# Design review: a nanobody against a Sporolactobacillus LysR-family protein

The target is a LysR-family regulatory helix-turn-helix protein from Sporolactobacillus, possibly a single domain of it.

Target sequence: MTIDQLETFLAVVNNKGFRHASRKLFLTQPTVTTRIQMLERELNATLFIRSRRHFSLSNQGAVLLPYAQTILLLYHQAKEELRNA

Starting nanobody, numbered sequentially along the chain: QVQLQESGGGLVQAGGSLRLSCAASGRTLLIVATGWFRQAPGKEREFVAAISFNALIIKYVDSVKGRFTISRDNSKNTVYLEMNSLKPEDTAVYYCGAILDVYSNLRRPSEYDYWGQGTQVTVSS

Computed backbone of the complex, before any changes:
Amino acid sequence: MTIDQLETFLAVVNNKGFRHASRKLFLTQPTVTTRIQMLERELNATLFIRSRRHFSLSNQGAVLLPYAQTILLLYHQAKEELRNA
Amino acid sequence: QVQLQESGGGLVQAGGSLRLSCAASGRTLLIVATGWFRQAPGKEREFVAAISFNALIIKYVDSVKGRFTISRDNSKNTVYLEMNSLKPEDTAVYYCGAILDVYSNLRRPSEYDYWGQGTQVTVSS
């Protein structure tokens, strides 16, 4: 599980889809898809529900979301404290 | 797309207690952290306390440590500030704010994306 994978997960949630997330992150859509698939494989989870017309966060995705946010907050705080040390 | 409503302010004598509430509505899944700030007349908005969505990160300004407790009830999308041992210098309008960006400093008011309308707390001597 990597910071890039968690950032990509949040971008997909916040932007309601893989295409919008790829534009926000300046990545290709296949790259975003691969990062999510790798995260799902490691966690043995399905994080999004995707059909022809619908995109939503799965129950497992909803469980992960606050942890992803907190990990990234702490990561940012650590970098700030190191810069000011 | 997030709305915040404070409640629970009022007039209380020094040494008393109040509990403030910050109810969130709208796209509350986007909220990374909620903070309480206060502003006395003629002064800048001051950080009081903040809590992350899962309560694993909690911060206080030094002047309220041991007296104030921040908490949350996710079933109600509500963050609370329990204020005990209140002092006249705690008198202010209290605002809750929400952060949506994980690359944020919880103590800085400029990092908050949404704000409530504020609730007055007045502590008499």

Every structure and binding outcome here is computed rather than measured.

## 1. Arg27Leu, Val102Ala, Tyr103Asn, Ser104Glu

Together, these binder changes greatly diminish predicted binding. In the starting design, CDR3 residues Val102 and Tyr103 cover target Leu10, Gln69, Leu72 and His76, and Tyr103 hydrogen-bonds to target Glu7. Smaller side chains may leave that surface uncovered, but the variant has no reliable pose to confirm this.

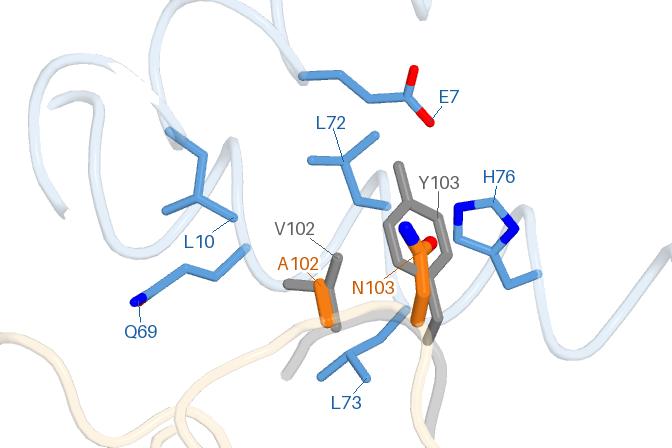
Val102Ala and Tyr103Asn, with old side chains gray, new ones orange, and target residues including Leu10, Leu72 and His76 blue. Only one of the repeated predictions is pictured each time, with dashes for its possible hydrogen bonds; a bond that most other predictions lack is treated as absent in the text.

## 2. Arg27Gln, Asn54Asp, Lys59Arg, Val102Ser

This variant is predicted to be a far weaker binder than the incumbent, still the starting design. There, binder Asn54 and Lys59 hydrogen-bond to target Thr70 and Gln77 respectively. Disturbing those bonds could hurt, as could putting polar serine beside the target's leucines, though the variant's placement is too uncertain to tell.

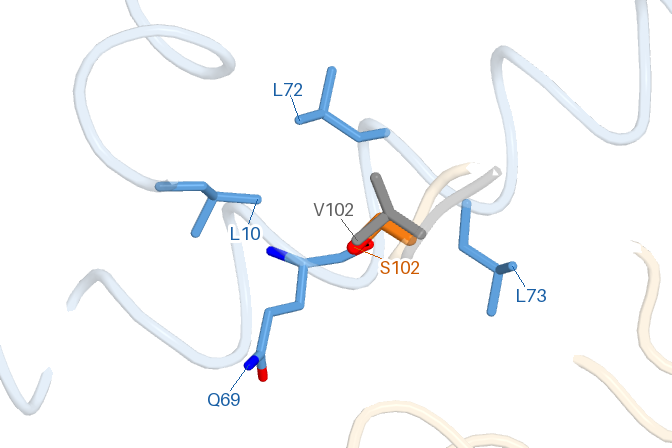
Val102Ser with target Leu10, Gln69, Leu72 and Leu73.

## 3. Arg27Phe, Ser104Leu

The computed verdict on this pair is detrimental. Binder Phe27 removes a like charge beside target Lys16 but gives up most of the packing there, while Leu104 finds no lasting partner. Binder Leu30 also leaves target Asn14, and Lys59 loses its hydrogen bond. New CDR2 packing apparently fails to compensate.

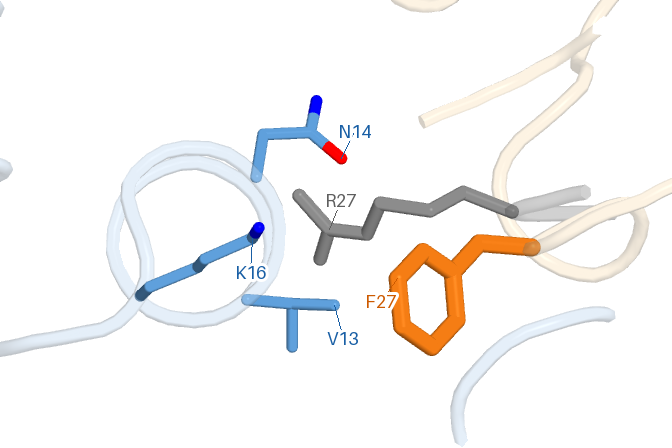
Arg27Phe with target Val13, Asn14 and Lys16.

## 4. Leu29Glu, Leu100Ala, Asp101Thr, Leu106Phe

Should the binder carry these changes, its affinity is expected to rise, and the variant becomes the incumbent. Binder Glu29 still rests on target Leu65 and adds a backbone hydrogen bond to Gln69. Binder Ala100 gains one to target Asn14, which Thr101 brushes. Binder Phe106 packs against target Leu73, which leucine only grazed.

The pose also shifts: binder Arg27 bonds to the backbone of target Val13 and Phe53 spreads onto target Gln69 and Leu73, while binder Ile57 and Val102 lose some packing. No single change can take the credit.

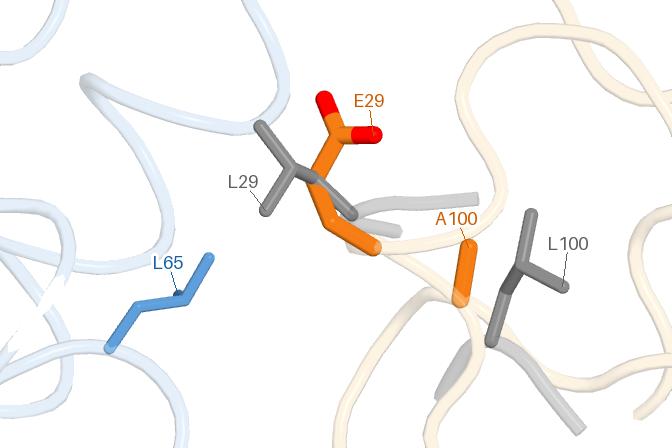
Leu29Glu and Leu100Ala with target Leu65.

## 5. Val32Leu, Ile99Ala, Asn105Pro

With these changes engineered in, the target is predicted to find the binder a far tighter partner, and all are carried forward. Binder Leu32 keeps valine's contact with target Gln69 but not Leu73. Binder position 99 still has no steady contact, and 105 still just skims target Glu80. Elsewhere, binder Tyr103 gains packing against target Leu10.

These contacts hardly explain so large a gain. Proline and alanine may favor a CDR3 shape that seats Tyr103 better.

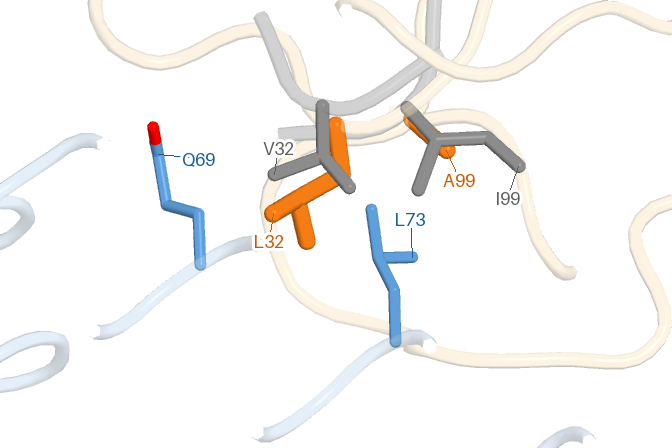
Val32Leu and Ile99Ala with target Gln69 and Leu73.

## 6. Phe53Leu, Tyr103Lys

In this variant, the binder's modelled hold is far weaker. Binder Phe53 spans target Pro66, Gln69 and Leu73, whereas leucine reaches only Gln69. Binder Tyr103 lies against target Leu10, Leu72 and His76, whereas lysine settles nowhere on the target. These largely nonpolar patches seem to suit broad rings, although the two effects cannot be separated.

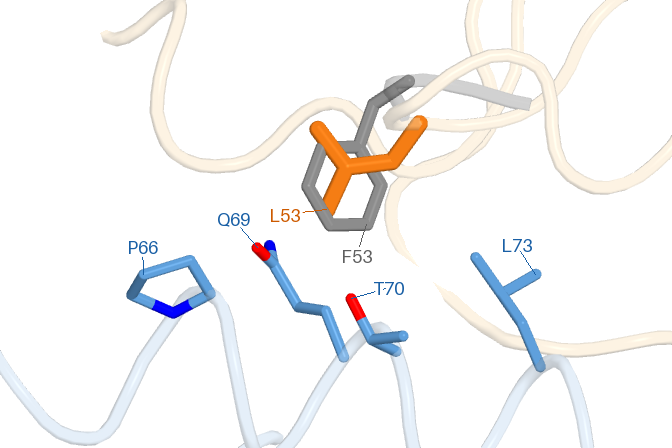
Phe53Leu with target Pro66, Gln69, Thr70 and Leu73.

## 7. Ile31Asp, Ser52Thr, Leu56Val, Tyr103Phe

Predicted binding is sharply diminished by this set. The incumbent's Ile31, Ser52 and Leu56 make only glancing contacts, and phenylalanine preserves the ring at 103. A new charge in CDR1 or the missing hydroxyl could matter, but no dependable pose emerges and the contacts leave the loss unexplained.

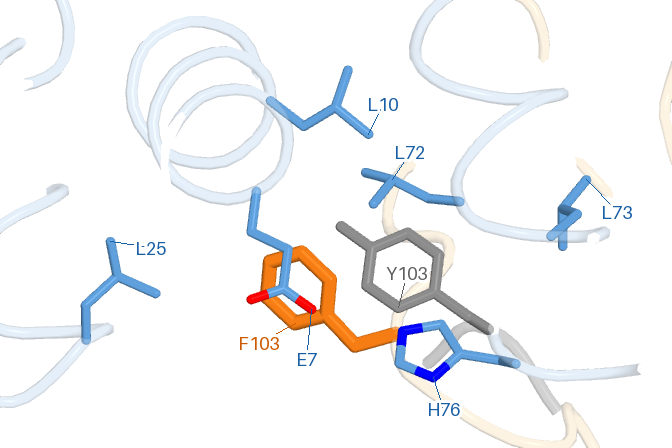
Tyr103Phe with target Glu7, Leu10, Leu72 and His76.

## 8. Ile31Tyr, Leu56Lys

This pair is predicted to make a far weaker binder. The incumbent's Ile31 and Leu56 only graze target Gln69 and Thr70 respectively, yet the variant cannot be placed with confidence. One or both may support loop shape, so light contact need not mean freedom to substitute.

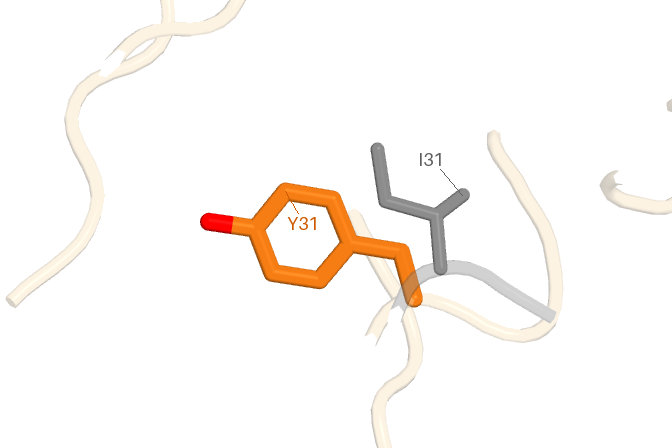
Ile31Tyr, with no target residue close enough to draw.

## 9. Glu29Thr, Leu30Ile, Ser52Ile, Asn54Gln

The computed verdict here is strongly detrimental. In the incumbent, Asn54 hydrogen-bonds to target Thr70, and small Ser52 sits beside target Leu73. A longer amide and a bulkier neighbor might spoil that fit. Without a trustworthy pose, the CDR1 changes near target Leu65 and Asn14 also remain suspects.

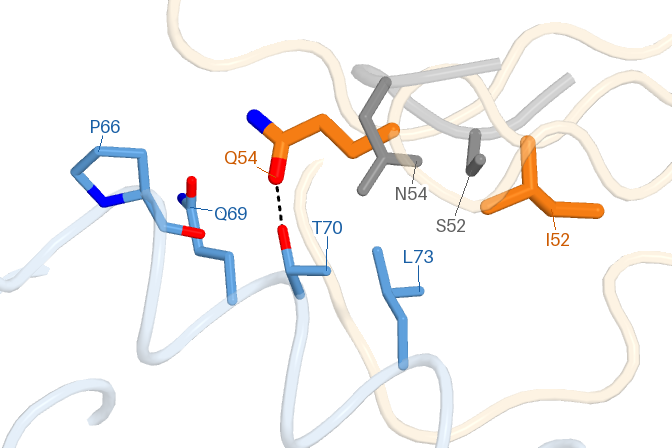
Asn54Gln and Ser52Ile with target Pro66, Gln69, Thr70 and Leu73.

## 10. Leu30Ile, Ala100Tyr

Should the binder carry this pair, its predicted affinity rises, making it the new incumbent. Binder Ile30 packs against target Asn14 as leucine did, and Tyr100 trades alanine's backbone hydrogen bond for packing on the same residue. A ring may cover that amide more fully, though neither change is tested alone. Leu30Ile, also present in variant 9, is evidently acceptable in this company.

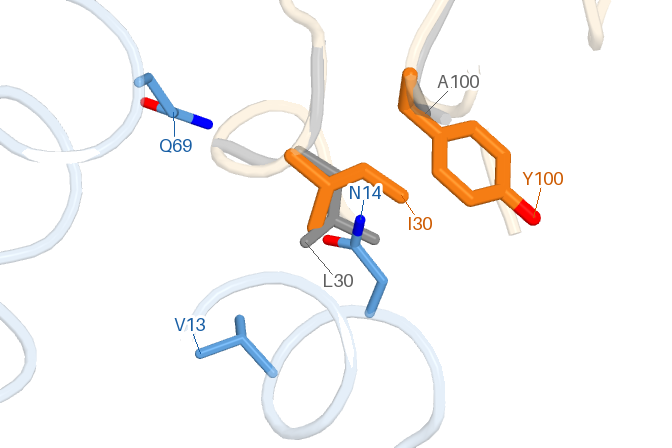
Leu30Ile and Ala100Tyr with target Val13, Asn14 and Gln69.

## 11. Glu29Pro, Phe53Ile, Tyr103Phe, Phe106Ile

With these changes, the target is expected to find the binder a far looser partner. The incumbent's Phe53 and Phe106 both press on target Leu73, which isoleucines may cover poorly. Proline could also distort the binder backbone where it bonds to target Gln69. Both ideas are tentative, since the modelled complex is unreliable.

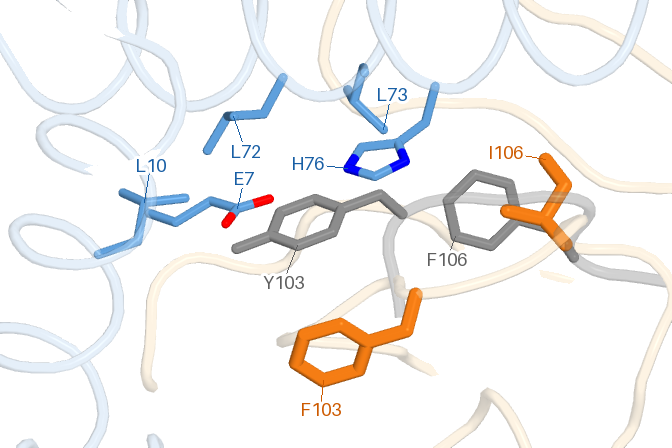
Tyr103Phe and Phe106Ile laid onto the earlier design's pose, with target Leu10, Leu72, Leu73 and His76.

## 12. Leu32Asp, Tyr100Ile

Here the binder's predicted hold is far weaker. Binder Asp32 replaces packing on target Gln69 with a hydrogen bond, and Ile100 replaces packing on target Asn14 with a backbone hydrogen bond. Alanine at 100 makes that kind of bond in earlier incumbents, so suspicion leans toward Asp32, whose charge may be costly to strip of water.

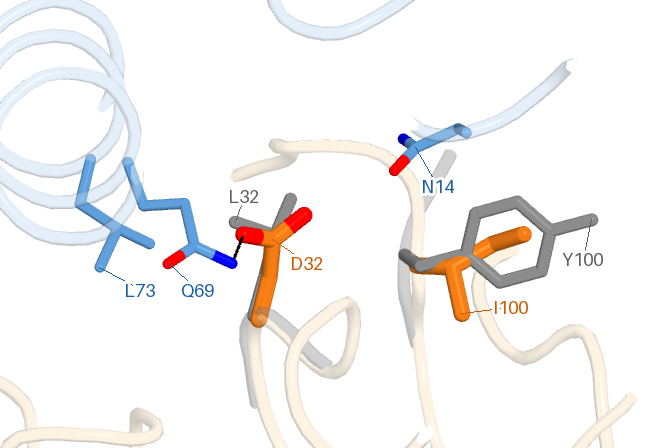
Leu32Asp and Tyr100Ile with target Asn14, Gln69 and Leu73.

## 13. Arg27Asn, Ile57Leu, Pro105Ala

Modelled binding is greatly diminished by this combination. Binder Arg27 hydrogen-bonds to the backbone of target Val13 and Asn14 and leans on Lys16; the shorter asparagine loses all of this. Binder Leu57 keeps target Gln77 but drops Leu73. Removing proline may also loosen CDR3, so each change has a plausible cost.

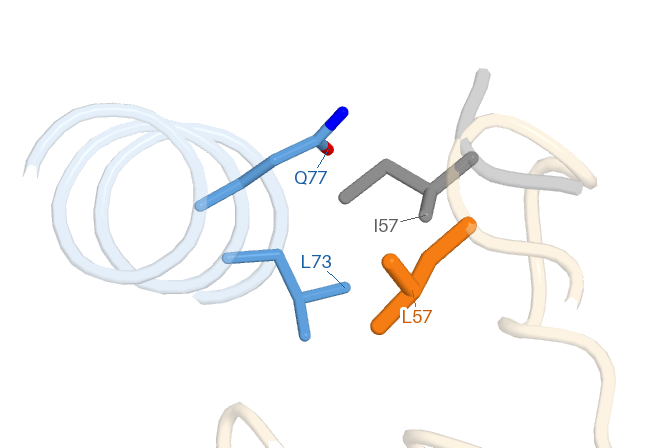
Ile57Leu with target Leu73 and Gln77.

## 14. Glu29Ile, Ile57Thr

This variant is computed to bind far more weakly. The incumbent's Glu29 engages target Leu65 and Gln69, while its Ile57 covers target Leu73 and Gln77. Threonine offers less nonpolar surface, and isoleucine's branching near the backbone may disturb CDR1, but there is no credible pose to check either idea.

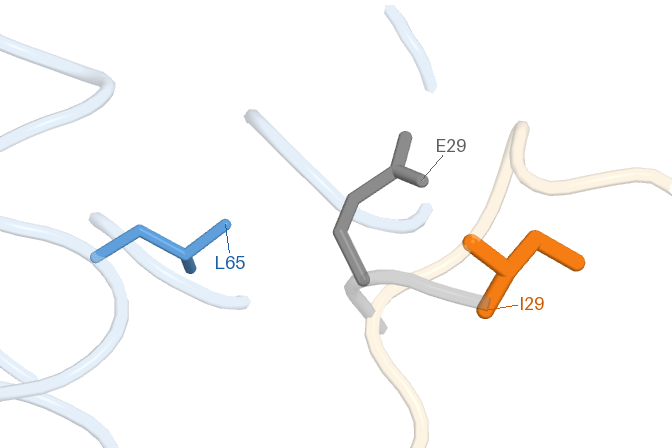
Glu29Ile laid onto the earlier design's pose, with target Leu65.

## 15. Arg27Asp, Ile31Leu, Ser104Asp

The predicted verdict on this set is strongly detrimental. Binder Asp27 forms a salt bridge with target Lys16 but forfeits arginine's bonds to the target backbone. Binder Asp104 exchanges packing on target His76 for a like charge near Glu80. Binder Leu31 stays peripheral, while Tyr103 slips off target Leu10 and Leu72. The salt bridge seems poor payment for these losses.

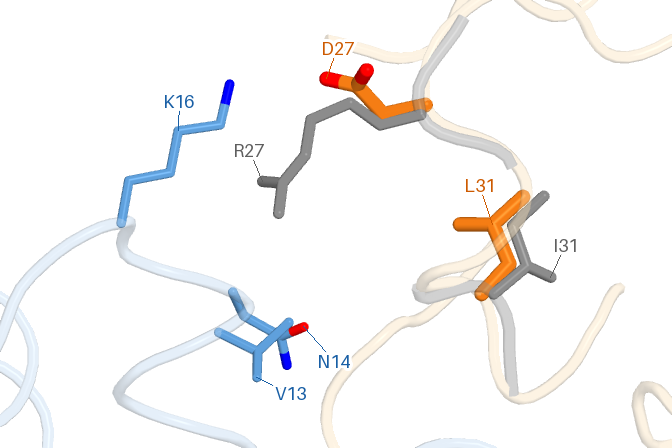
Arg27Asp and Ile31Leu with target Val13, Asn14 and Lys16.

## 16. Ser52Asp, Phe53Leu, Tyr103Phe

Should the binder carry these changes, its affinity is expected to fall. Binder Leu53 loses target Pro66, and Asp52, like serine, only brushes target Leu73. Binder Phe103 retains tyrosine's packing and adds target Leu73. The drop is milder than in variant 6, which shares Phe53Leu, suggesting that a ring at 103 helps, although the backgrounds differ.

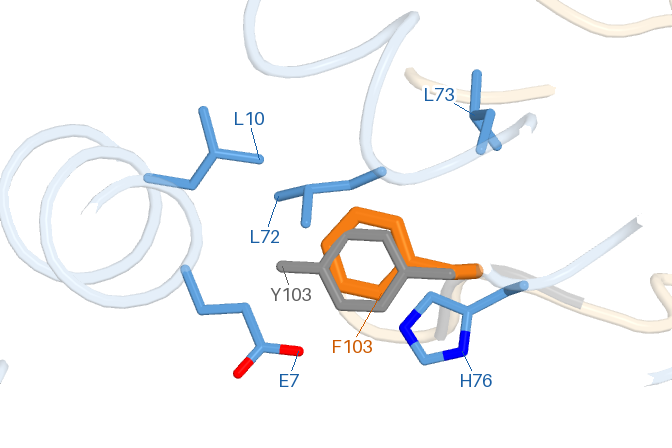
Tyr103Phe with target Leu10, Leu72, Leu73 and His76.

## The best design

Variant 10, which also carries the changes from variants 4 and 5, is the best overall. Its modelled interface is confident, and its predicted binding is far better than the starting design's.

Final sequence: QVQLQESGGGLVQAGGSLRLSCAASGRTEIILATGWFRQAPGKEREFVAAISFNALIIKYVDSVKGRFTISRDNSKNTVYLEMNSLKPEDTAVYYCGAAYTVYSPFRRPSEYDYWGQGTQVTVSS

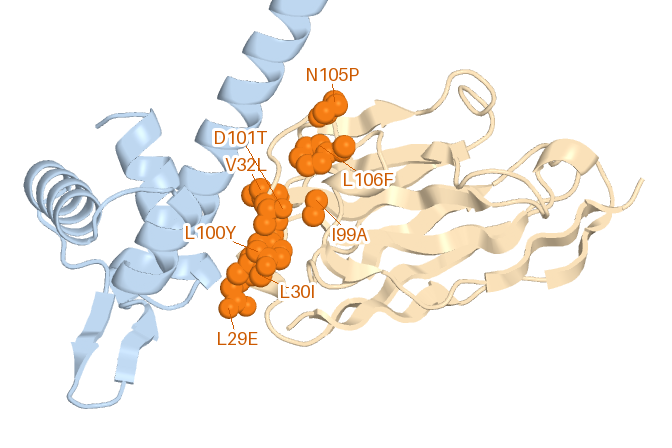
The final complex, with target pale blue, binder pale orange, and side chains that differ from the start as orange spheres.

## What this target wants

The predictions favor broad nonpolar cover of the target's helices: binder Phe53 over Pro66, Gln69 and Leu73, and binder Tyr103 over Leu10, Leu72 and His76. Binder Ile57 and Phe106 also meet target Leu73, Leu32 meets target Gln69, and Ile30 and Tyr100 meet target Asn14.

Around this core, they favor a long hydrogen-bond donor, binder Arg27, for the target backbone, despite nearby Lys16. The other polar anchors are binder Glu29 at target Leu65 and Gln69, Asn54 at target Thr70, and Lys59 at target Gln77 and Glu80. Binder Ala99 and Pro105 may help shape CDR3.

They disfavor combinations that remove the binder's interface rings, shorten Arg27, replace Ile31 or Ile57, or put aspartate at 32 or 104. Every variant combines changes, so these preferences for individual positions remain inferences.